# Nanobody variants against a Rhizobium rosettiformans GFA family protein

The target was a GFA family protein from Rhizobium rosettiformans, possibly one domain of it. Its binding site combined strand residues with neighboring loops and the C-terminal tail.

Target sequence: MTKLSELQGVRRLRGGCMCGAVAYEITDRFLYAMNCHCSKCRRTTGSAFKPIAGVAVEDFAVTAGSEALFRHGDPEGIHDMHCRTCGSLIYSWIAENGSVKVHVPMGTLSDPPSMKPSMHIFVGSKASWYEILDDLPQFEEFPD

Starting nanobody: EVQLVESGGGLVQAGGSLRLSCVASGITIKKHSMAWYRQPPGNERDWVATIFFSVPDYADSVKGRFTVSRDNAKNTLYLQMNSLEPEDTATYYCWDLEYDIWGQGTLVTVSS

Computed backbone of the complex, before any changes:
């Protein structure tokens, strides 16, 4: 048993929607960060890919404007939460196999995170008009 | 019940190598982000490396010298440390980011 909380020095990062109606905080302790090129992620963001920060539920909190959130998807499973006023995707609820993660599109963060995306996933569905120019590992679907 | 136990630390000459192990019990680490941190004497814990599935990431200070890996059959995380320098002297901890649990640490001392 370690006496260090392992969260020593860990920051809270602020984020929110374009119009300011919805705000959140997350702990700067992402479980993973990655760029997802799947067609669903492209459509829900309107972007070439979704830059995902994956966090534990207890590390995420809507701090203002929860009543302005609009849900798309399965309330008991996987769903996206958008600001109903401006449309910004705020977070996705990823419930599967008895586990829940929160995915935050990193573009909504106001504070710089310590972890950056380390890979590209679902590159098999990459937008034809976009070229990946970094040296990060690319996977047709998901890494082994 | 759930534990992470580091081992493999010790005294080594500069330029030498060590391999650290972190054995997990009570959980399966295959699908977890796992990390190594180190705490130099009198200093804060510093990030060393993270691995998520087969994808590692490293702090600049150790890139090219250290390799993080896992053996899922043994439920064990490894840190191969080569070309060790006195500045690598620290207690090394493994961390399961999913469960937010830490091991007790293993001391590495690199003598000049």
């Amino acid at each position: 048993m370690t006496k260090l909380s392992e969260l020593q020095g860990v920051r809270r990062l602020r984020g929110g929607c374009m119009c300011g109606a919805v705000a959140y905080e997350i702990t700067d302790r992402f479980l993973y960060a990655m760029n997802c090129h799947c067609s669903k992620c492209r459509r829900t963001t309107g972007s070439a890919f979704k830059p995902i920060a994956g966090v534990a539920v207890e590390d995420f909190a809507v701090t203002a404007g929860s009543e302005a959130l609009f849900r798309h998807g399965d309330p008991e499973g996987i769903h996206d939460m958008h600001c109903r006023t401006c449309g910004s995707l705020i977070y996705s609820w990823i419930a599967e196999n008895g586990s829940v993660k929160v995915h935050v599109p990193m573009g909504t963060l106001s504070d710089p995170p310590s972890m950056k995306p380390s890979m590209h996933i679902f590159v098999g569905s990459k937008a034809s008009w976009y070229e990946i120019l970094d040296d990060l590992p690319q996977f047709e679907e998901f890494p082994d | 019940e759930v534990q992470l136990v580091e081992s493999g630390g010790g005294l080594v000459q500069a330029g030498g190598s060590l391999r650290l192990s972190c054995v997990a019990s009570g959980i399966t680490i295959k699908k977890h982000s796992m990390a190594w941190y180190r705490q130099p004497p009198g200093n804060e814990r510093d990030w060393v490396a993270t691995i998520f599935f087969s994808v590692p990431d490293y702090a600049d200070s150790v890139k090219g010298r250290f390799t993080v890996s896992r053996d899922n059959a043994k439920n064990t995380l490894y840190l191969q440390m080569n070309s060790l320098e006195p500045e690598d002297t620290a207690t090394y901890y493994c961390w399961d980011l999913e469960y937010d649990i830490w091991g007790q640490g293993t001391l590495v001392t690199v003598s000049s």

All structures and binding effects here came from computation, and none was measured. Nanobody residues are numbered sequentially, without an antibody scheme. Each variant was made from, and compared with, the parent sequence, meaning the best design up to that point.

## 1. E98G

Binder E98, in CDR3, formed a salt bridge with target K101. The model output for E98G was impaired binding. The complex could not be placed reliably. Glycine removes the charge and loosens the backbone, and either may have mattered.

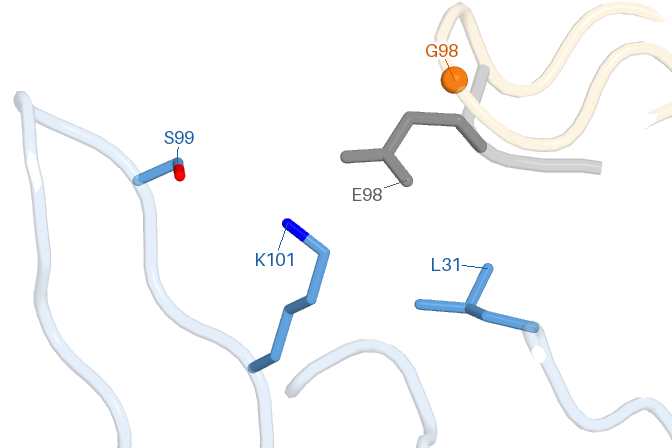
E98G near target L31 and K101, with the old side chain in gray, the new one in orange and target residues in blue. Only one of the repeated predictions is pictured each time, with dashes for its possible hydrogen bonds; the description keeps to bonds found in a majority of the models.

## 2. L97Y

Binder L97, also in CDR3, lay against target L31 and made a backbone hydrogen bond to target R29. When L97Y went into the binder, predicted affinity fell. No dependable binding arrangement emerged, perhaps because tyrosine was too bulky for a spot that suited leucine.

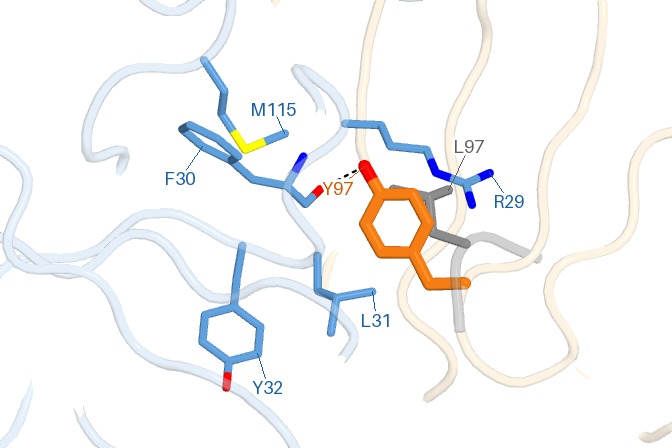
L97Y with target R29, F30, L31, Y32 and M115.

## 3. F53Y+E98L

Binder F53, in CDR2, rested on the target's tail at F142, P143 and D144, while E98 paired with target K101. In silico, F53Y+E98L lowered affinity. The docking was uncertain. Leucine cannot form a salt bridge, which offered one explanation, but the tyrosine's effect was not separable.

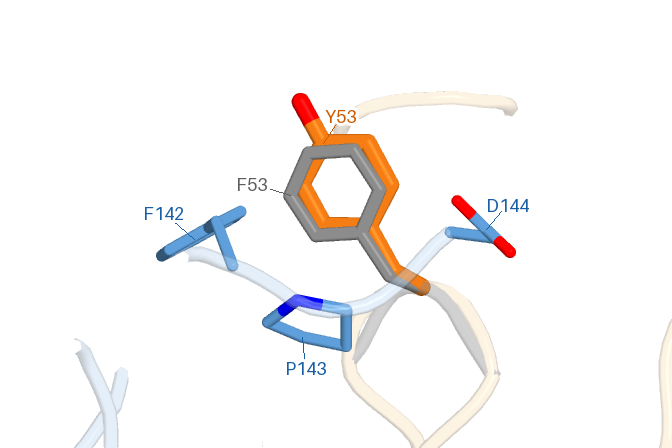
F53Y beside target F142, P143 and D144.

## 4. F52L

Binder F52, in CDR2, sat against target Y32, M119 and F142. For F52L, the model reported weaker binding. It found no trustworthy placement. This aromatic and methionine patch probably needed a broader surface than leucine offered.

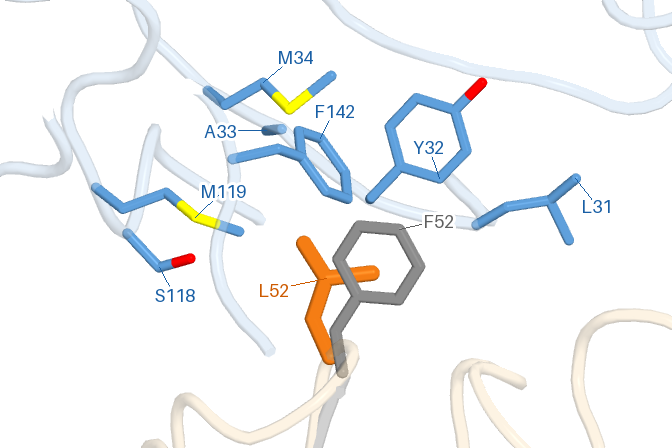
F52L laid onto the parent's pose, near target Y32, M34, M119 and F142.

## 5. W95R

Binder W95, in CDR3, lay against target R29. With W95R in place, computed affinity dropped. The binder's position became unreliable. Replacing a ring that can stack on arginine with a second positive charge plausibly caused repulsion.

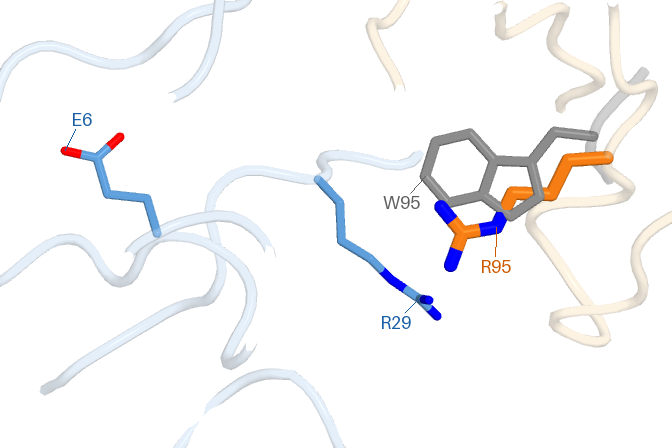
W95R with target E6 and R29.

## 6. L97Y+E98D

Binder L97 touched target R29 and L31, and its neighbor E98 reached target K101. In silico, L97Y+E98D reduced affinity. No convincing complex formed. Aspartate keeps the charge with less reach, but L97Y had already scored worse alone, so this said little about E98D.

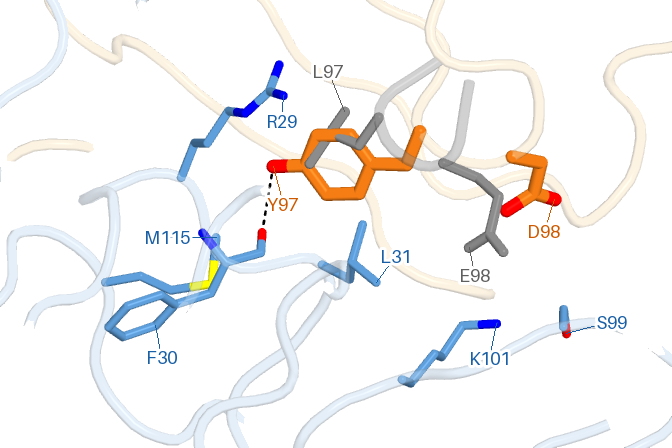
L97Y+E98D near target R29, L31 and K101.

## 7. F53W+L97Y

Binder F53 covered the target's last three residues, and L97 met target R29 and L31. The modelled result for F53W+L97Y was poorer binding. Placement was again doubtful. L97Y could have accounted for that, leaving the larger ring at 53 untested on its own.

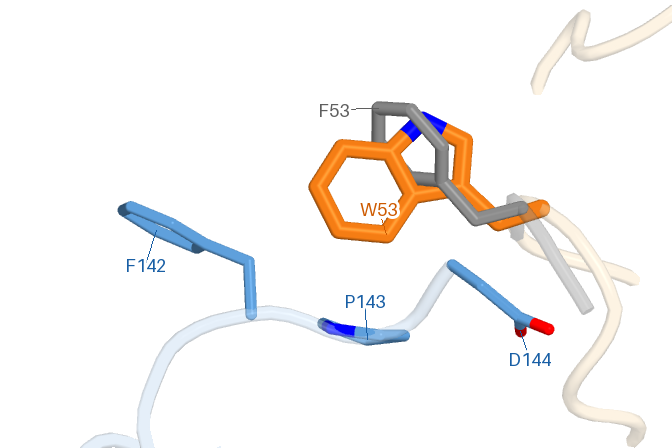
F53W beside target F142, P143 and D144.

## 8. E98Y+D100W

In the binder's CDR3, E98 formed a salt bridge with target K101, while D100 leaned on target R29 and formed another. When E98Y+D100W was introduced, predicted affinity declined. The model settled on no clear arrangement. Trading both acids for bulky aromatics likely spoiled the match to these basic residues.

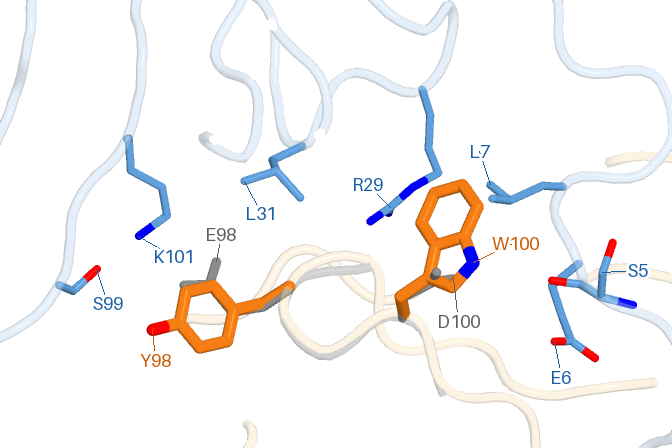
E98Y+D100W laid onto the parent's pose, near target L7, R29, L31 and K101.

## 9. S33T

Binder S33, in CDR1, hydrogen-bonded to the backbone of target L31. In silico, S33T weakened binding. The resulting complex was uncertain. Threonine keeps the hydroxyl, so its extra methyl may have crowded the strand or turned that hydroxyl away.

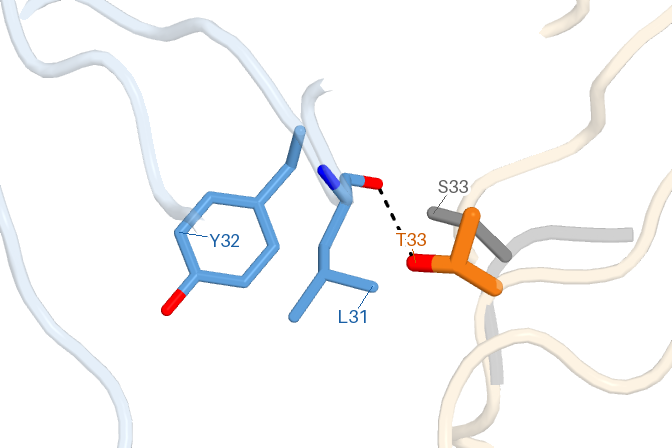
S33T with target L31 and Y32.

## 10. F53K

Binder F53 lay across target F142, P143 and D144. The model output for F53K was improved binding, and this variant became the parent sequence.

K53 touched the same three residues, but the binder shifted. Its framework W47 gained contacts with target S114 and M115, and its T50 also reached M115. Lysine's flexible chain may have permitted this reseating. Its charge could also suit the acidic tail, although no salt bridge appeared.

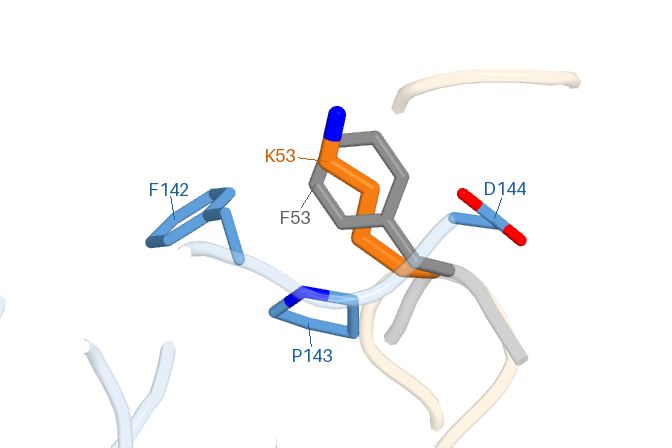
F53K beside target F142, P143 and D144.

## 11. F52W

In the new parent sequence, binder F52 contacted target Y32, M34 and F142. When F52W was put in, predicted affinity fell sharply. No reliable placement was found. The larger ring may have been hard to seat in this particular background, though the contacts did not show why.

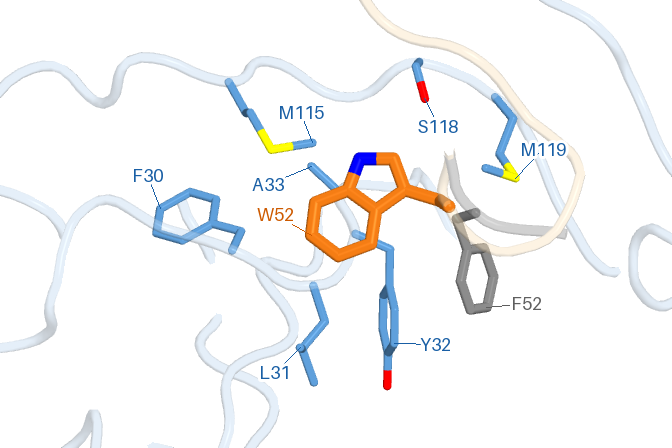
F52W laid onto the parent's pose, near target L31, Y32 and M119.

## 12. V55I+D100L

Binder V55, in CDR2, nestled against target M119, F139 and P143, and D100 paired with target R29. In silico, V55I+D100L lowered affinity.

I55 kept valine's partners, while L100 gave up the salt bridge and lay against target A56 and E58. Binder T50 lost target M115, and binder K53 lost target P143. The lost packing and a greasy side chain beside a glutamate may both have contributed, but neither swap was isolated.

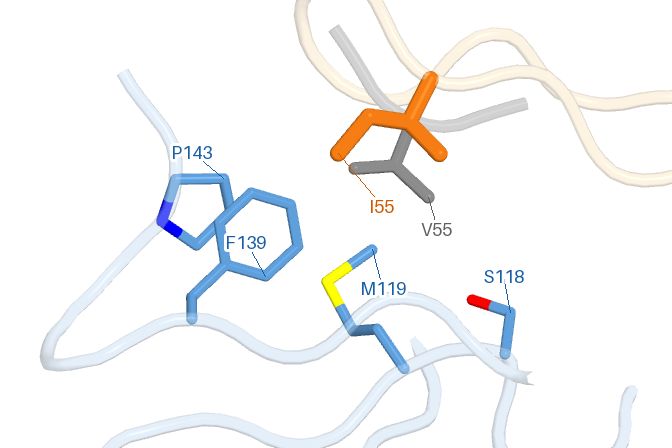
V55I with target S118, M119, F139 and P143.

## 13. D57G+W95D

Binder D57, in CDR2, rested on target S118, and W95 on target R29. For D57G+W95D, the model reported stronger binding, and both swaps were carried forward.

D95 formed a salt bridge with target R29, and binder D96 gained a backbone hydrogen bond to the same arginine. G57 only grazed target S118. Charge pairing was a plausible explanation, consistent with the predicted loss from W95R, but the glycine may have contributed too.

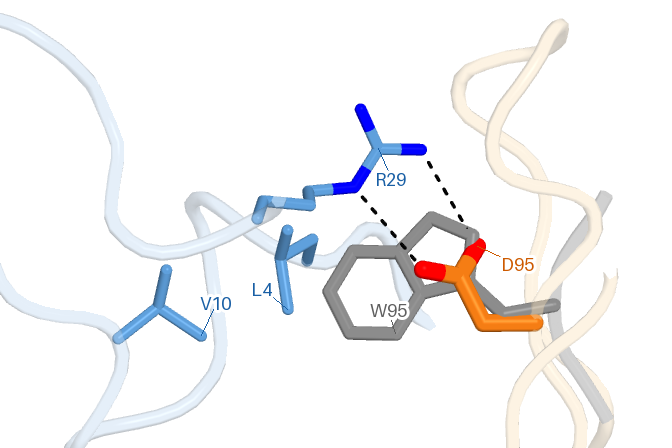
W95D with target L4, V10 and R29.

## 14. K53F+P56T

Binder K53 lay along target F142, P143 and D144, and P56, also in CDR2, just brushed target S118. With K53F+P56T in the binder, computed affinity dropped steeply. The docking was no longer dependable. Restoring phenylalanine may have undone the earlier reseating, and removing proline may have loosened the loop.

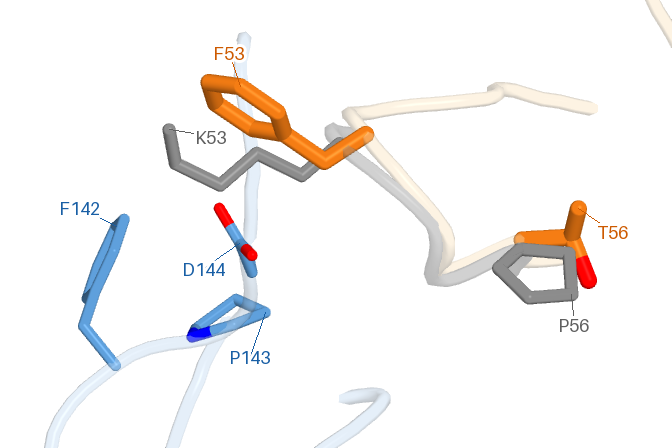
K53F+P56T with target F142, P143 and D144.

## 15. S33E+T50M

Binder S33 touched target L31 and hydrogen-bonded to its backbone, while T50, in CDR2, met target M115. In silico, S33E+T50M greatly reduced affinity. No credible complex emerged. Both swaps lengthened small side chains, so crowding was a likely cause, and glutamate also lacks serine's hydroxyl donor.

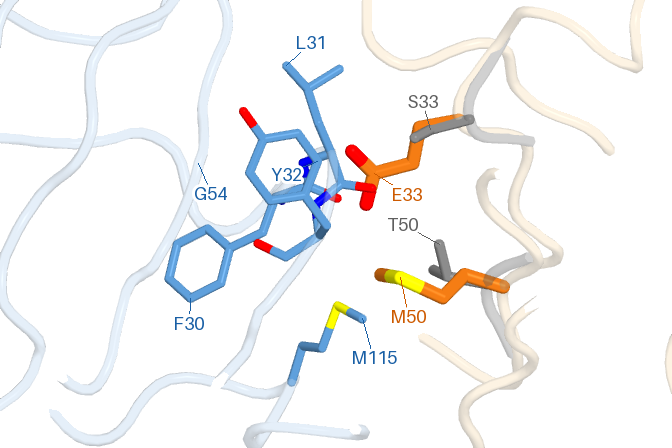
S33E+T50M laid onto the parent's pose, near target L31, Y32 and M115.

## 16. F52W+D100S

Binder F52 contacted target Y32, M34 and F142, while D100 by now had only marginal contact with target R29. The model output for F52W+D100S was improved binding, and both swaps were kept.

W52 lay against target Y32, M34, M119 and P143, and S100 skimmed target L7, R29 and E58. Binder S54 regained its hydrogen bonds to target D144, and framework W102 reached target L7, although binder K53 lost target F142.

F52W alone had been strongly disfavored in variant 11, so its effect apparently depended on D100S, the inherited D57G+W95D, or both. With binder D95 pairing with target R29, the acid at 100 had probably become dispensable.

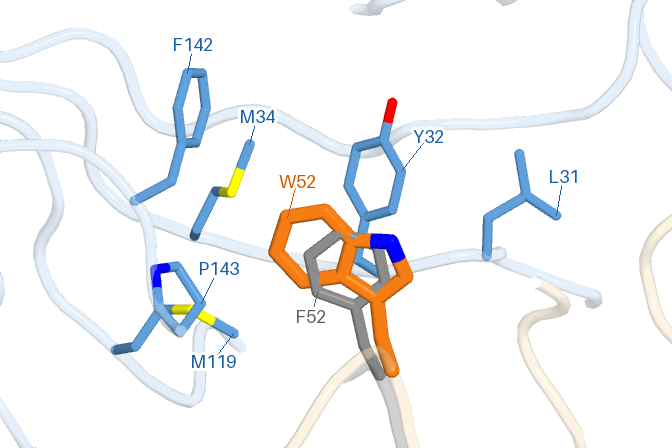
F52W with target L31, Y32, M34, M119, F142 and P143.

## What the predictions favored

The best design was variant 16, carrying F52W+F53K+D57G+W95D+D100S. Its predicted binding was far better than that of the starting nanobody, and its interface was modelled with confidence.

Final nanobody: EVQLVESGGGLVQAGGSLRLSCVASGITIKKHSMAWYRQPPGNERDWVATIWKSVPGYADSVKGRFTVSRDNAKNTLYLQMNSLEPEDTATYYCDDLEYSIWGQGTLVTVSS

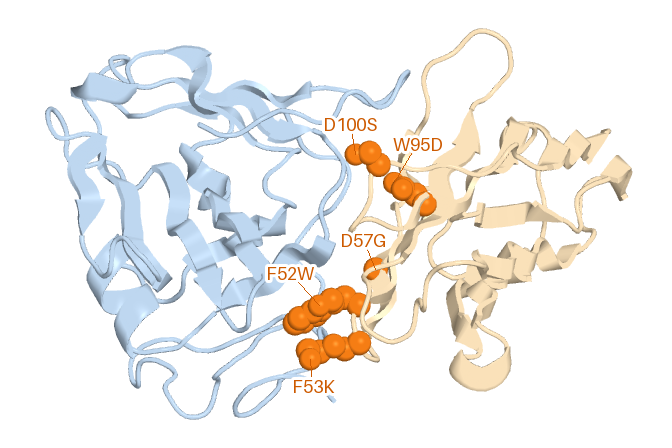
The final complex, with the target in pale blue, the binder in pale orange and side chains that differ from the start as orange spheres.

The predictions favored acidic binder side chains opposite the target's basic ones: D95 at R29, E98 at K101 and framework D60 at K116. Near target L31, they favored a small serine at binder 33 for the backbone hydrogen bond and leucine at 97 for packing.

The target's hydrophobic patch around Y32, M34 and M119 called for an aromatic at binder 52, with tryptophan succeeding only in the last background. Binder V55 covered target M119, F139 and P143. Along the tail, lysine at binder 53 did better than phenylalanine, and S54 hydrogen-bonded to target D144. Binder W47 and T50 met target M115, and W102 met target L7 and V10, though none of these three was varied alone.

The predictions argued against arginine at binder 95, tyrosine at 97, leucine at 52 and enlarging serine 33. Every variant that replaced E98 was also predicted to bind less well, although only glycine was tested there on its own.